# Reshaping a helical minibinder against RsfS

The target is the ribosomal silencing factor RsfS from Coriobacteriia, a member of a family that keeps bacterial ribosomal subunits from joining. Its binding site combines an exposed sheet, a neighbouring helical stretch rich in aromatic residues, and loops bearing acidic side chains.

Target sequence: MAVTSLELAKTAAIAADQKKAEDILVLDLTGLSDVCDYFVICTGGNARLADAIVDEVREKVTANCGVRPISTEGRDGLNWILIDYGSVVVHVFQPEVRSYYRLERLWADAPRIELDIEGAMTSEIPCADLPEDALAPAFELSEDDLVDNLPESVDPTE

Starting binder: PSSEEIRKEYFHRLSESKNDEEFIENAKELIEEFRKSPGEFTSIERKIIQQLKEKVQRLIKRLEKEKSSNQ

Backbone model:
């Protein structure tokens, strides 16, 4: 009868996937937080899709878990929406905002729950620092090659 | 830069932290910026900052325990 926080988080992730959300992941905060058990993070490619994802998540969580959100934030702008279920928080981003805040990196130490869905984010790792340890000891200054795929910080006139 | 650009830069810098010590320092800077001008932050950002406060407290305690336990 009562649904666990994990079941709620998985229901939200599955609903997002049904609406073609991308880069879906579920972060396990149960060892890291006393107030929140899971983050569900996903991407909708535009505002209309992000809004539809939010609707589907809310619909399916109500239907399958019997739970309504404590609050939903960000529906007026639709570039970052938060659905607060208390122990589960769902984040729906458009791509630009997802890549800027990089919320999953703020909790990079959280284990990720495996999801058997098409939109699941691969367990790929953060865009780690360019100098790997393998080369690092002598190279705090590989300035010549820094621009390979490293965006230069660029504007001398900032 | 606008206040929005400054605020977002604090979040972005935090996301680039490479280890626990750097994360703690960057998070303290973001939290302090929030304390100075809380109305400049969106409701979502404020919720994230509250969660970051908890995370930082737990990280600091863990690092302190590791130092105490190494005697």
């Amino acid at each position: 009868m009562a649904v666990t926080s994990l079941e709620l988080a998985k229901t939200a992730a599955i609903a997002a996937d049904q609406k073609k959300a991308e880069d879906i992941l579920v972060l396990d905060l149960t060892g890291l937080s006393d107030v929140c058990d899971y983050f569900v993070i996903c991407t909708g490619g535009n505002a209309r899709l992000a809004d539809a994802i939010v609707d589907e998540v809310r619909e399916k969580v109500t239907a399958n878990c019997g739970v309504r959100p404590i609050s939903t934030e960000g529906r007026d702008g639709l570039n970052w929406i938060l659905i607060d279920y208390g122990s589960v928080v769902v984040h729906v981003f458009q791509p630009e905002v997802r890549s800027y805040y990089r919320l999953e990196r703020l909790w990079a130490d959280a284990p990720r729950i495996e999801l058997d869905i098409e939109g699941a984010m691969t367990s790929e790792i953060p865009c780690a620092d360019l100098p790997e340890d393998a080369l690092a000891p002598a190279f705090e200054l590989s300035e010549d090659d820094l621009v390979d795929n490293l965006p230069e910080s660029v504007d001398p006139t900032e | 830069p606008s206040s929005e650009e400054i605020r977002k830069e604090y979040f972005h810098r935090l996301s680039e932290s490479k280890n626990d010590e750097e994360f703690i320092e960057n998070a303290k800077e973001l939290i302090e910026e929030f304390r100075k001008s809380p109305g400049e932050f969106t409701s979502i950002e404020r919720k994230i900052i509250q969660q970051l406060k908890e995370k930082v407290q737990r990280l600091i305690k863990r690092l302190e325990k590791e130092k105490s336990s190494n005697q």

The binder has 71 residues and meets the site mainly through helices 1 and 3. Residues numbered above 71 belong to the target, and the rest are the binder's unless stated otherwise. Each variant is built on, and compared with, the best design so far, called the template. Every structure and outcome here is computed, with no measurement behind it.

## 1. E16Y/F23I

With E16Y/F23I, the modelled interface deteriorates. In helix 1, Glu16 forms a salt bridge with Arg102, whereas tyrosine only packs against Arg102 and Asp129. In helix 2, Phe23 reaches Leu106, but the shorter isoleucine makes no steady contact. Either loss could be responsible.

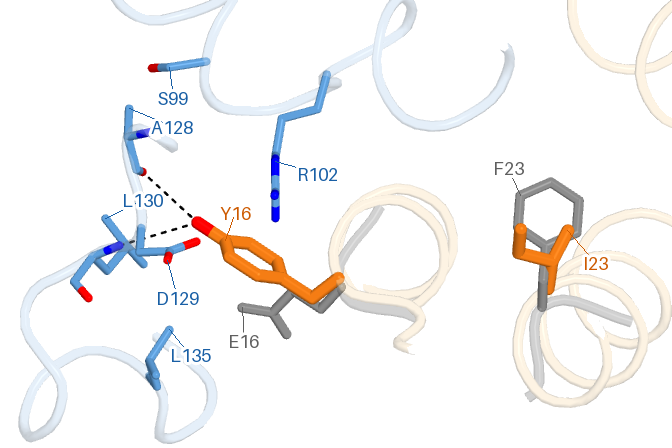
E16Y/F23I near target Arg102 and Asp129, with old side chains gray, new ones orange and target residues blue. These views use one predicted model apiece and draw its polar contacts as dashes; some don't hold up in repeat predictions, and the text doesn't count them.

## 2. H12Y/K18R

H12Y/K18R leaves the modelled interface about level. His12 hydrogen-bonds to the Tyr100 backbone; in a shifted pose, tyrosine keeps the packing on Tyr100 but bonds to Arg102 instead, perhaps an even trade. Loop position 18 has no steady contact with either side chain.

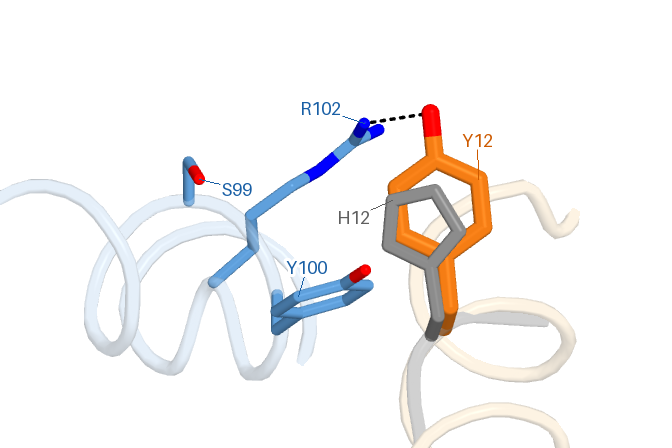
H12Y beside target Ser99, Tyr100 and Arg102.

## 3. S15M/I44R

The modelled interface deteriorates sharply with S15M/I44R. Methionine extends the contact of Ser15 from Arg102 to Leu106. In helix 3, Ile44 lies on Glu73, Trp80, Ile81 and Leu82; arginine adds backbone hydrogen bonds but loses Ile81. The pose shifts, separating Leu14 from Leu106 and Ile48 from Trp107, which suggests that the longer side chains unsettle the hydrophobic packing.

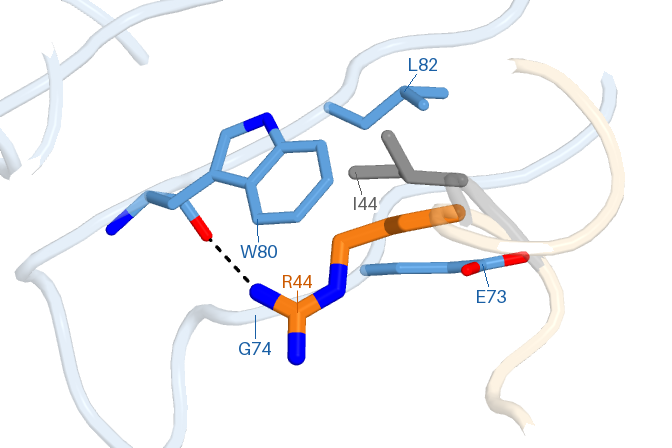
I44R with target Glu73, Gly74, Trp80 and Leu82.

## 4. S15W/E54A

S15W/E54A makes the modelled interface deteriorate severely, and no reliable binding position emerges. Tryptophan may be too bulky for the space Ser15 occupies beside Arg102. Alanine, meanwhile, cannot make the hydrogen bonds that Glu54 forms with target Ser33 and the backbone of target Asp34.

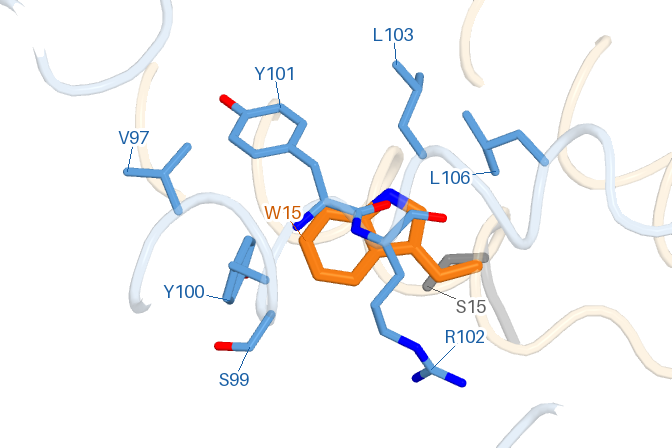
S15W laid onto the template's pose, among target Tyr100, Tyr101, Arg102 and Leu106.

## 5. K47R/E54D

Under K47R/E54D, the modelled interface deteriorates. Arginine keeps the salt bridge from position 47 to Asp84 and adds one to Glu73. Aspartate, one carbon shorter than Glu54, loses its hold on the target's Ser33–Asp34 loop, and Arg58 stops packing on target Leu32. The loosened loop contact is the likelier cause.

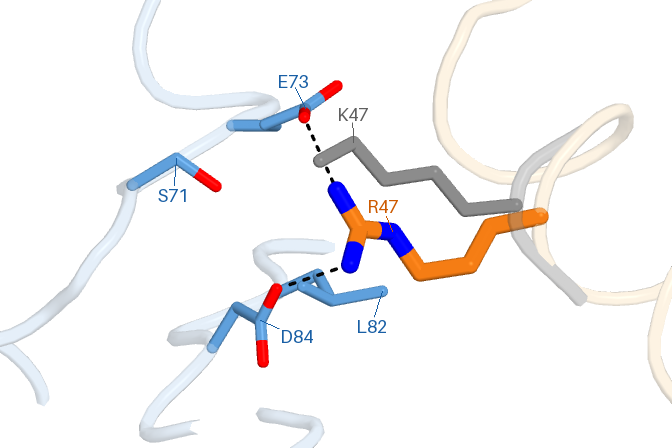
K47R with target Ser71, Glu73, Leu82 and Asp84.

## 6. E45W/Q51R

E45W/Q51R brings a large deterioration of the modelled interface. Both swaps lie in helix 3. Trp45 gives up the glutamate's hydrogen bond to Tyr101 for contacts with Glu73 and Trp80. Arg51 leaves target Phe39, stays on Trp107 and pairs with Asp109. These contacts belong to a different pose, so they probably replace the original fit rather than add to it.

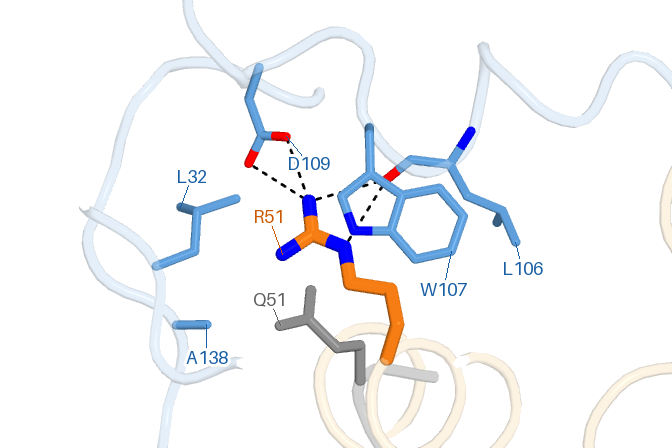
Q51R near target Leu106, Trp107 and Asp109.

## 7. F11Y/L14P

For F11Y/L14P, the modelled interface deteriorates heavily. Position 11 still touches Tyr101 and position 14 still touches Leu106, but the pose shifts, and both Phe23 and Leu52 come away from Leu106. Proline lacks the backbone NH that a helix needs, so distortion of helix 1 is a plausible cause.

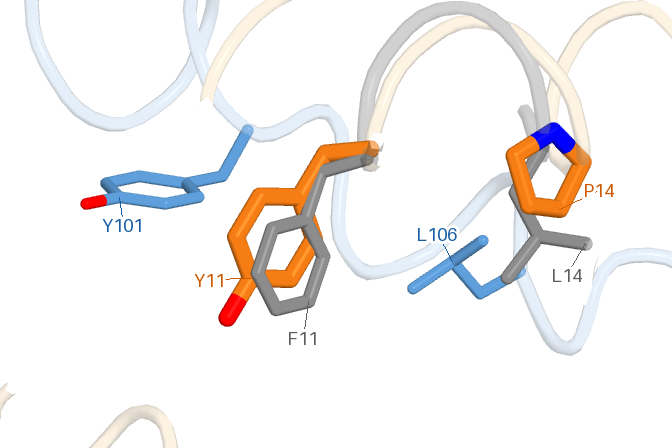
F11Y/L14P beside target Tyr101 and Leu106.

## 8. K8F/E45D

The modelled interface deteriorates greatly with K8F/E45D. Phenylalanine packs on Tyr100 and Tyr101 as Lys8 does, and adds a backbone hydrogen bond. Aspartate keeps the charge of Glu45 but misses Tyr101, only grazing Trp80. Helix 3 also loses contacts with Glu73, Ile81 and Leu106 as the pose shifts, suggesting that the reach of glutamate matters.

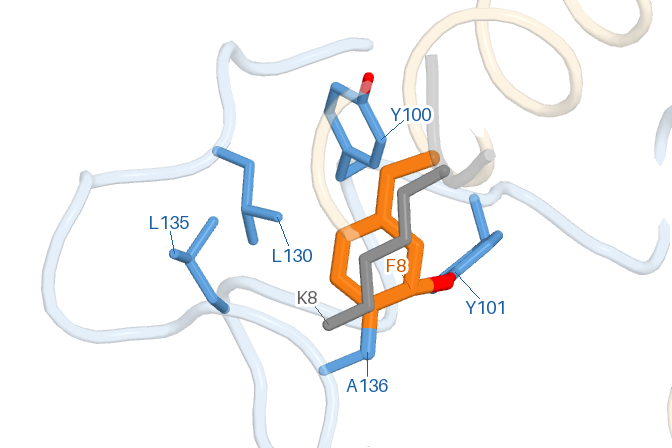
K8F near target Tyr100, Tyr101 and Leu135.

## 9. K18Y/E45L

K18Y/E45L causes a steep deterioration in the modelled interface. Tyr18 merely brushes Pro137, while Leu45 cannot hydrogen-bond to Tyr101 and finds no steady partner. In the shifted pose, Ile48 leaves Trp107 and Leu52 leaves Leu106. Tryptophan, aspartate and leucine all forfeit the Tyr101 bond, which points to Glu45 as an anchor, though each comes with another swap.

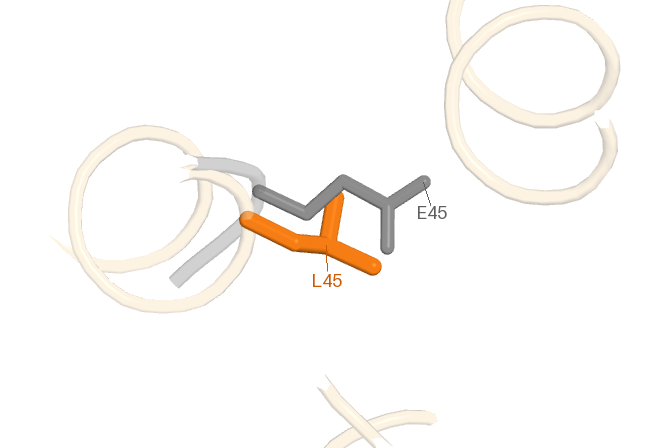
E45L, with no target residue close enough to be drawn.

## 10. F11W/K47H

With F11W/K47H, the modelled interface holds roughly steady. Tryptophan keeps Tyr101 and also reaches Leu106, while Leu52 loses that residue. Histidine turns the Asp84 salt bridge into a hydrogen bond, stays on Leu82 and trades Glu73 for Val89. Gains and losses appear to balance, and the template remains the starting design.

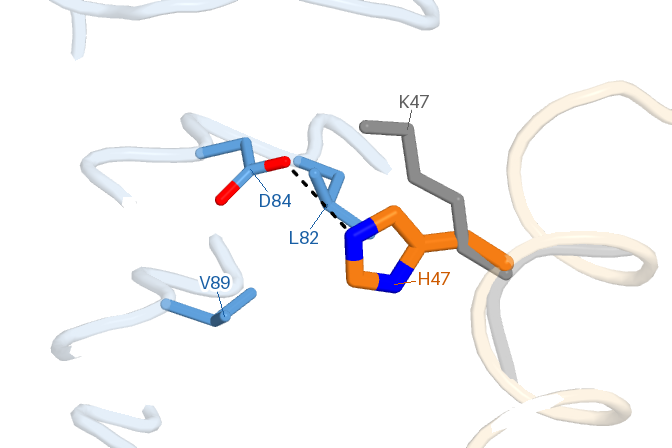
K47H with target Leu82, Asp84 and Val89.

## 11. K8Q/I48V

The modelled interface improves with K8Q/I48V. Glutamine packs on Tyr100 and Tyr101 like the lysine it replaces, and valine keeps the isoleucine's partners, Trp80, Leu103 and Trp107. The pose shifts, but these unchanged contacts do not explain the gain. A smaller side chain at 48 may let helix 3 settle better, or removing a charge beside the tyrosines may help. Both swaps enter the template.

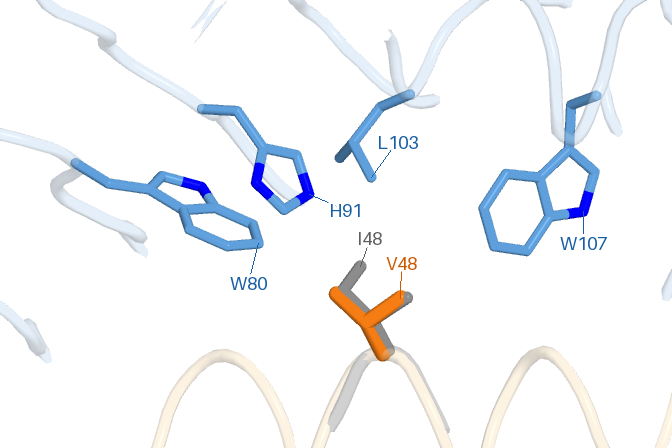
I48V among target Trp80, His91, Leu103 and Trp107.

## 12. Q50H/L52K

Q50H/L52K deteriorates the modelled interface drastically, leaving the binder's placement uncertain. Gln50 has no steady target contact to lose, but Leu52 rests on Leu106 and Trp107. Putting a charged lysine against that hydrophobic pair is the more probable problem.

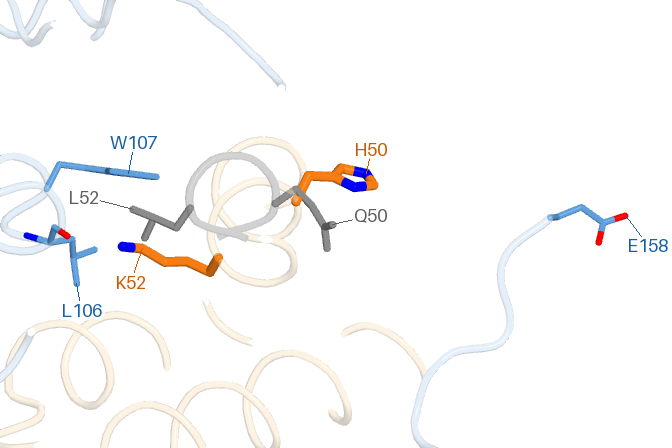
L52K/Q50H with target Leu106, Trp107 and Glu158.

## 13. S15N/K53L

On making S15N/K53L, the modelled interface deteriorates markedly. Ser15 only skims the target in this template, whereas asparagine bonds to the Tyr101 backbone and packs on Arg102 and Leu106. Position 53 makes no steady contact either way. The pose shifts and Phe23 loses Leu106, so even modest growth at 15 may push neighbours out of place.

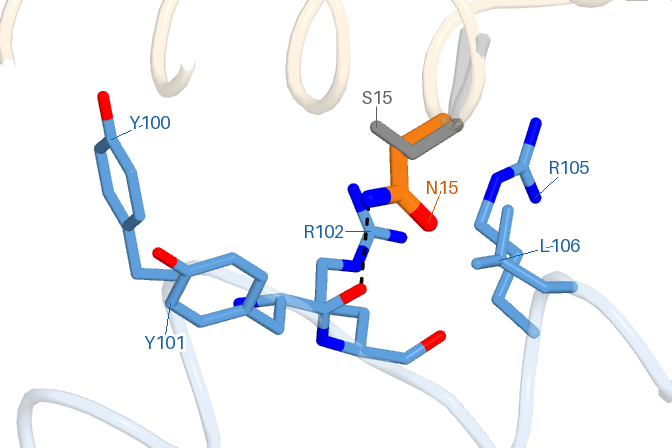
S15N beside target Tyr101, Arg102, Arg105 and Leu106.

## 14. E54Y/R58F

E54Y/R58F yields a deterioration of the modelled interface. Glu54 and Arg58 hydrogen-bond to the target's Leu32–Asp34 loop, and Arg58 also forms a salt bridge with that aspartate. The aromatic replacements only pack, Tyr54 on target Val35 and Phe58 on target Leu32. Removing the like-charge pairing of Glu54 with target Asp34 apparently cannot repay the lost polar bonds.

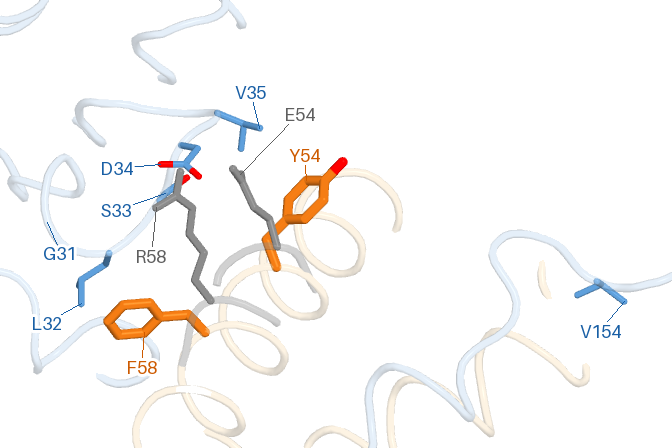
E54Y/R58F along target Leu32, Ser33, Asp34 and Val35.

## 15. H12T/L14M

The modelled interface deteriorates with H12T/L14M. In this template, His12 packs on Cys127 and Leu130; the smaller threonine gives up both for a hydrogen bond to the Tyr100 backbone. Methionine only just reaches Leu106, where Leu14 packs. The pose shifts, and thinner packing along helix 1 may account for the result.

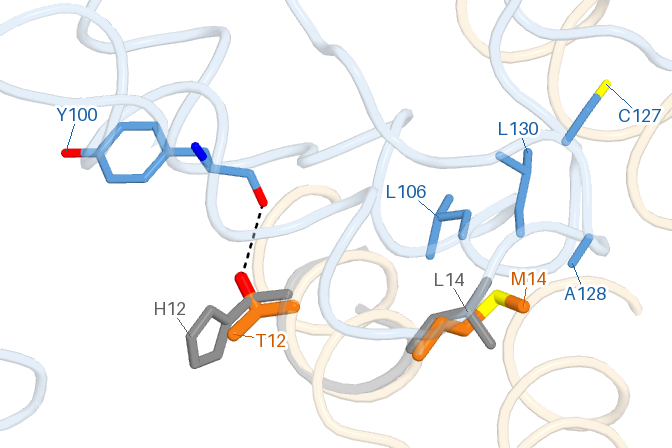
H12T/L14M with target Tyr100, Leu106, Cys127 and Leu130.

## 16. H12Y/E33Y

With H12Y/E33Y, the modelled interface improves. Tyr12 keeps Cys127 and exchanges Leu130 for Arg102, whose flat charged group suits an aromatic neighbour. Ser15 gains a hydrogen bond to Arg102, and Lys55 one to the Leu106 backbone. Binder position 33, in helix 2, has no steady contact before or after. Tyr12 thus looks the likelier contributor, but variant 2 carries it without a gain, so any benefit may depend on context. Both swaps are carried forward.

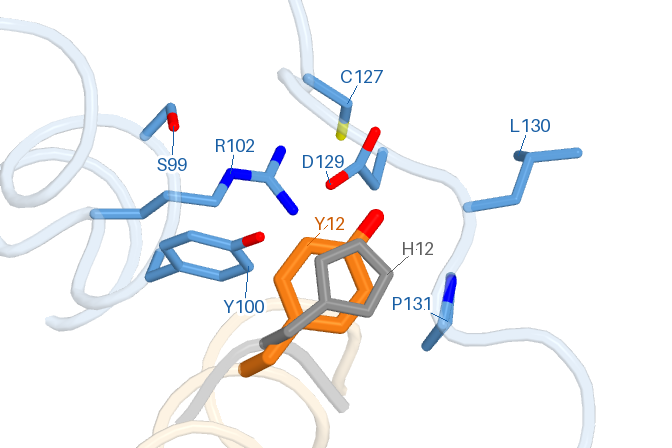
H12Y near target Tyr100, Arg102, Cys127 and Leu130.

## 17. L14F/S15D

L14F/S15D leads the modelled interface to deteriorate sharply. Phenylalanine stays on Leu106, and aspartate replaces the serine's hydrogen bond with salt bridges to Arg102 and Arg105. However, the pose shifts, Glu16 loses Arg102, and Leu52 loses both Leu106 and Trp107. The new charge pairs seem poor compensation for the displaced packing.

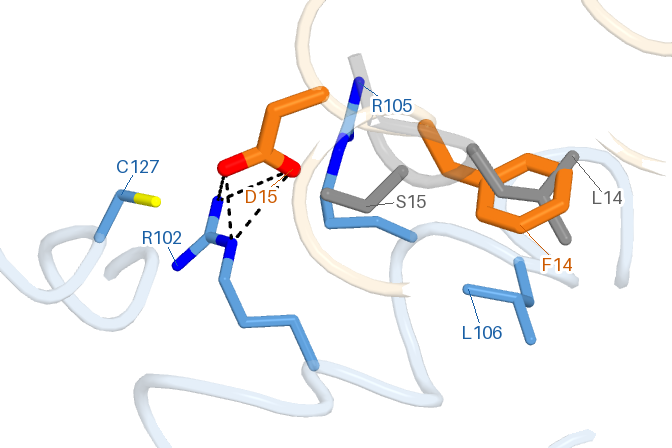
S15D/L14F with target Arg102, Arg105 and Leu106.

## 18. S37H/K65R

After S37H/K65R, the modelled interface is essentially unchanged despite a shift in pose. Neither loop position 37 nor position 65, late in helix 3, steadily touches the target before or after, which fits the neutral result.

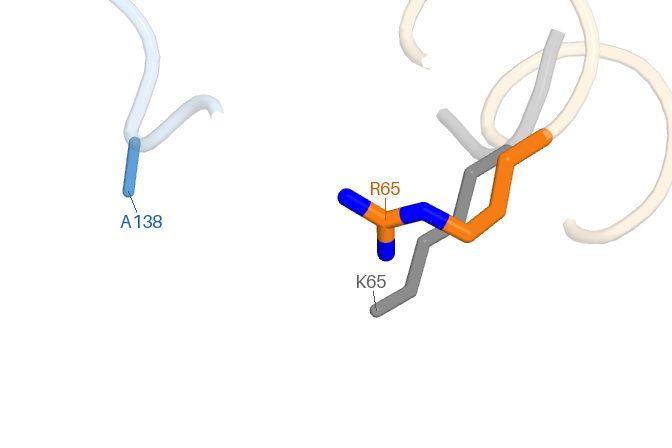
K65R with target Ala138.

## 19. K28R/Q51D

K28R/Q51D keeps the modelled interface about even. Position 28 in helix 2 remains without a steady contact. The pose shifts, and aspartate retains Trp107 while losing the glutamine's packing on target Phe39, suggesting that this second contact is dispensable. The template stays as it is.

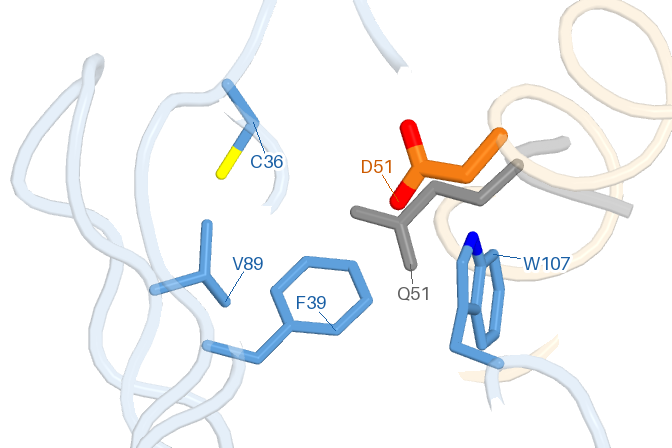
Q51D near target Phe39, Val89 and Trp107.

## What this target wants from a binder

The best design is variant 16, which carries K8Q/H12Y/E33Y/I48V. Its interface is confidently predicted and improves on the starting model.

Final binder: PSSEEIRQEYFYRLSESKNDEEFIENAKELIEYFRKSPGEFTSIERKVIQQLKEKVQRLIKRLEKEKSSNQ

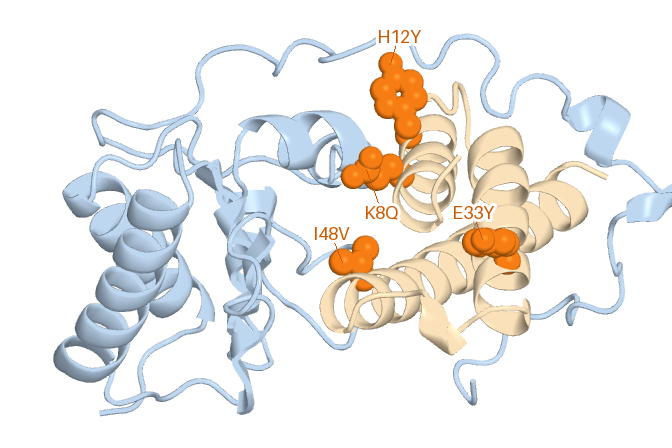
The final complex, with the target pale blue, the binder pale orange and side chains that differ from the start as orange spheres.

Because swaps come in pairs, preferences at single positions are inferences. The predictions favor a hydrophobic centre: Ile44 on the sheet around Trp80 and Leu82, a compact valine at 48 against Trp80 and Trp107, and Leu14, Phe23 and Leu52 gathered around Leu106. Along helix 1, they favor glutamine at 8 and an aromatic at 11 beside Tyr101, with Tyr12, a small Ser15 and an acidic Glu16 around Arg102.

The predicted rim calls for polar side chains of the right length. Glu45 reaches Tyr101, position 47 offers Asp84 a cation or hydrogen-bond donor, Lys55 pairs with Asp109, and Glu54 and Arg58 hold the target's Leu32–Asp34 loop.

The models argue against anything larger than serine at 15, proline in helix 1, positive charge at 44 or 52, and replacing the glutamate at 45 or 54. Above all, they disfavor new salt bridges that come at the expense of packing on Leu106 and Trp107.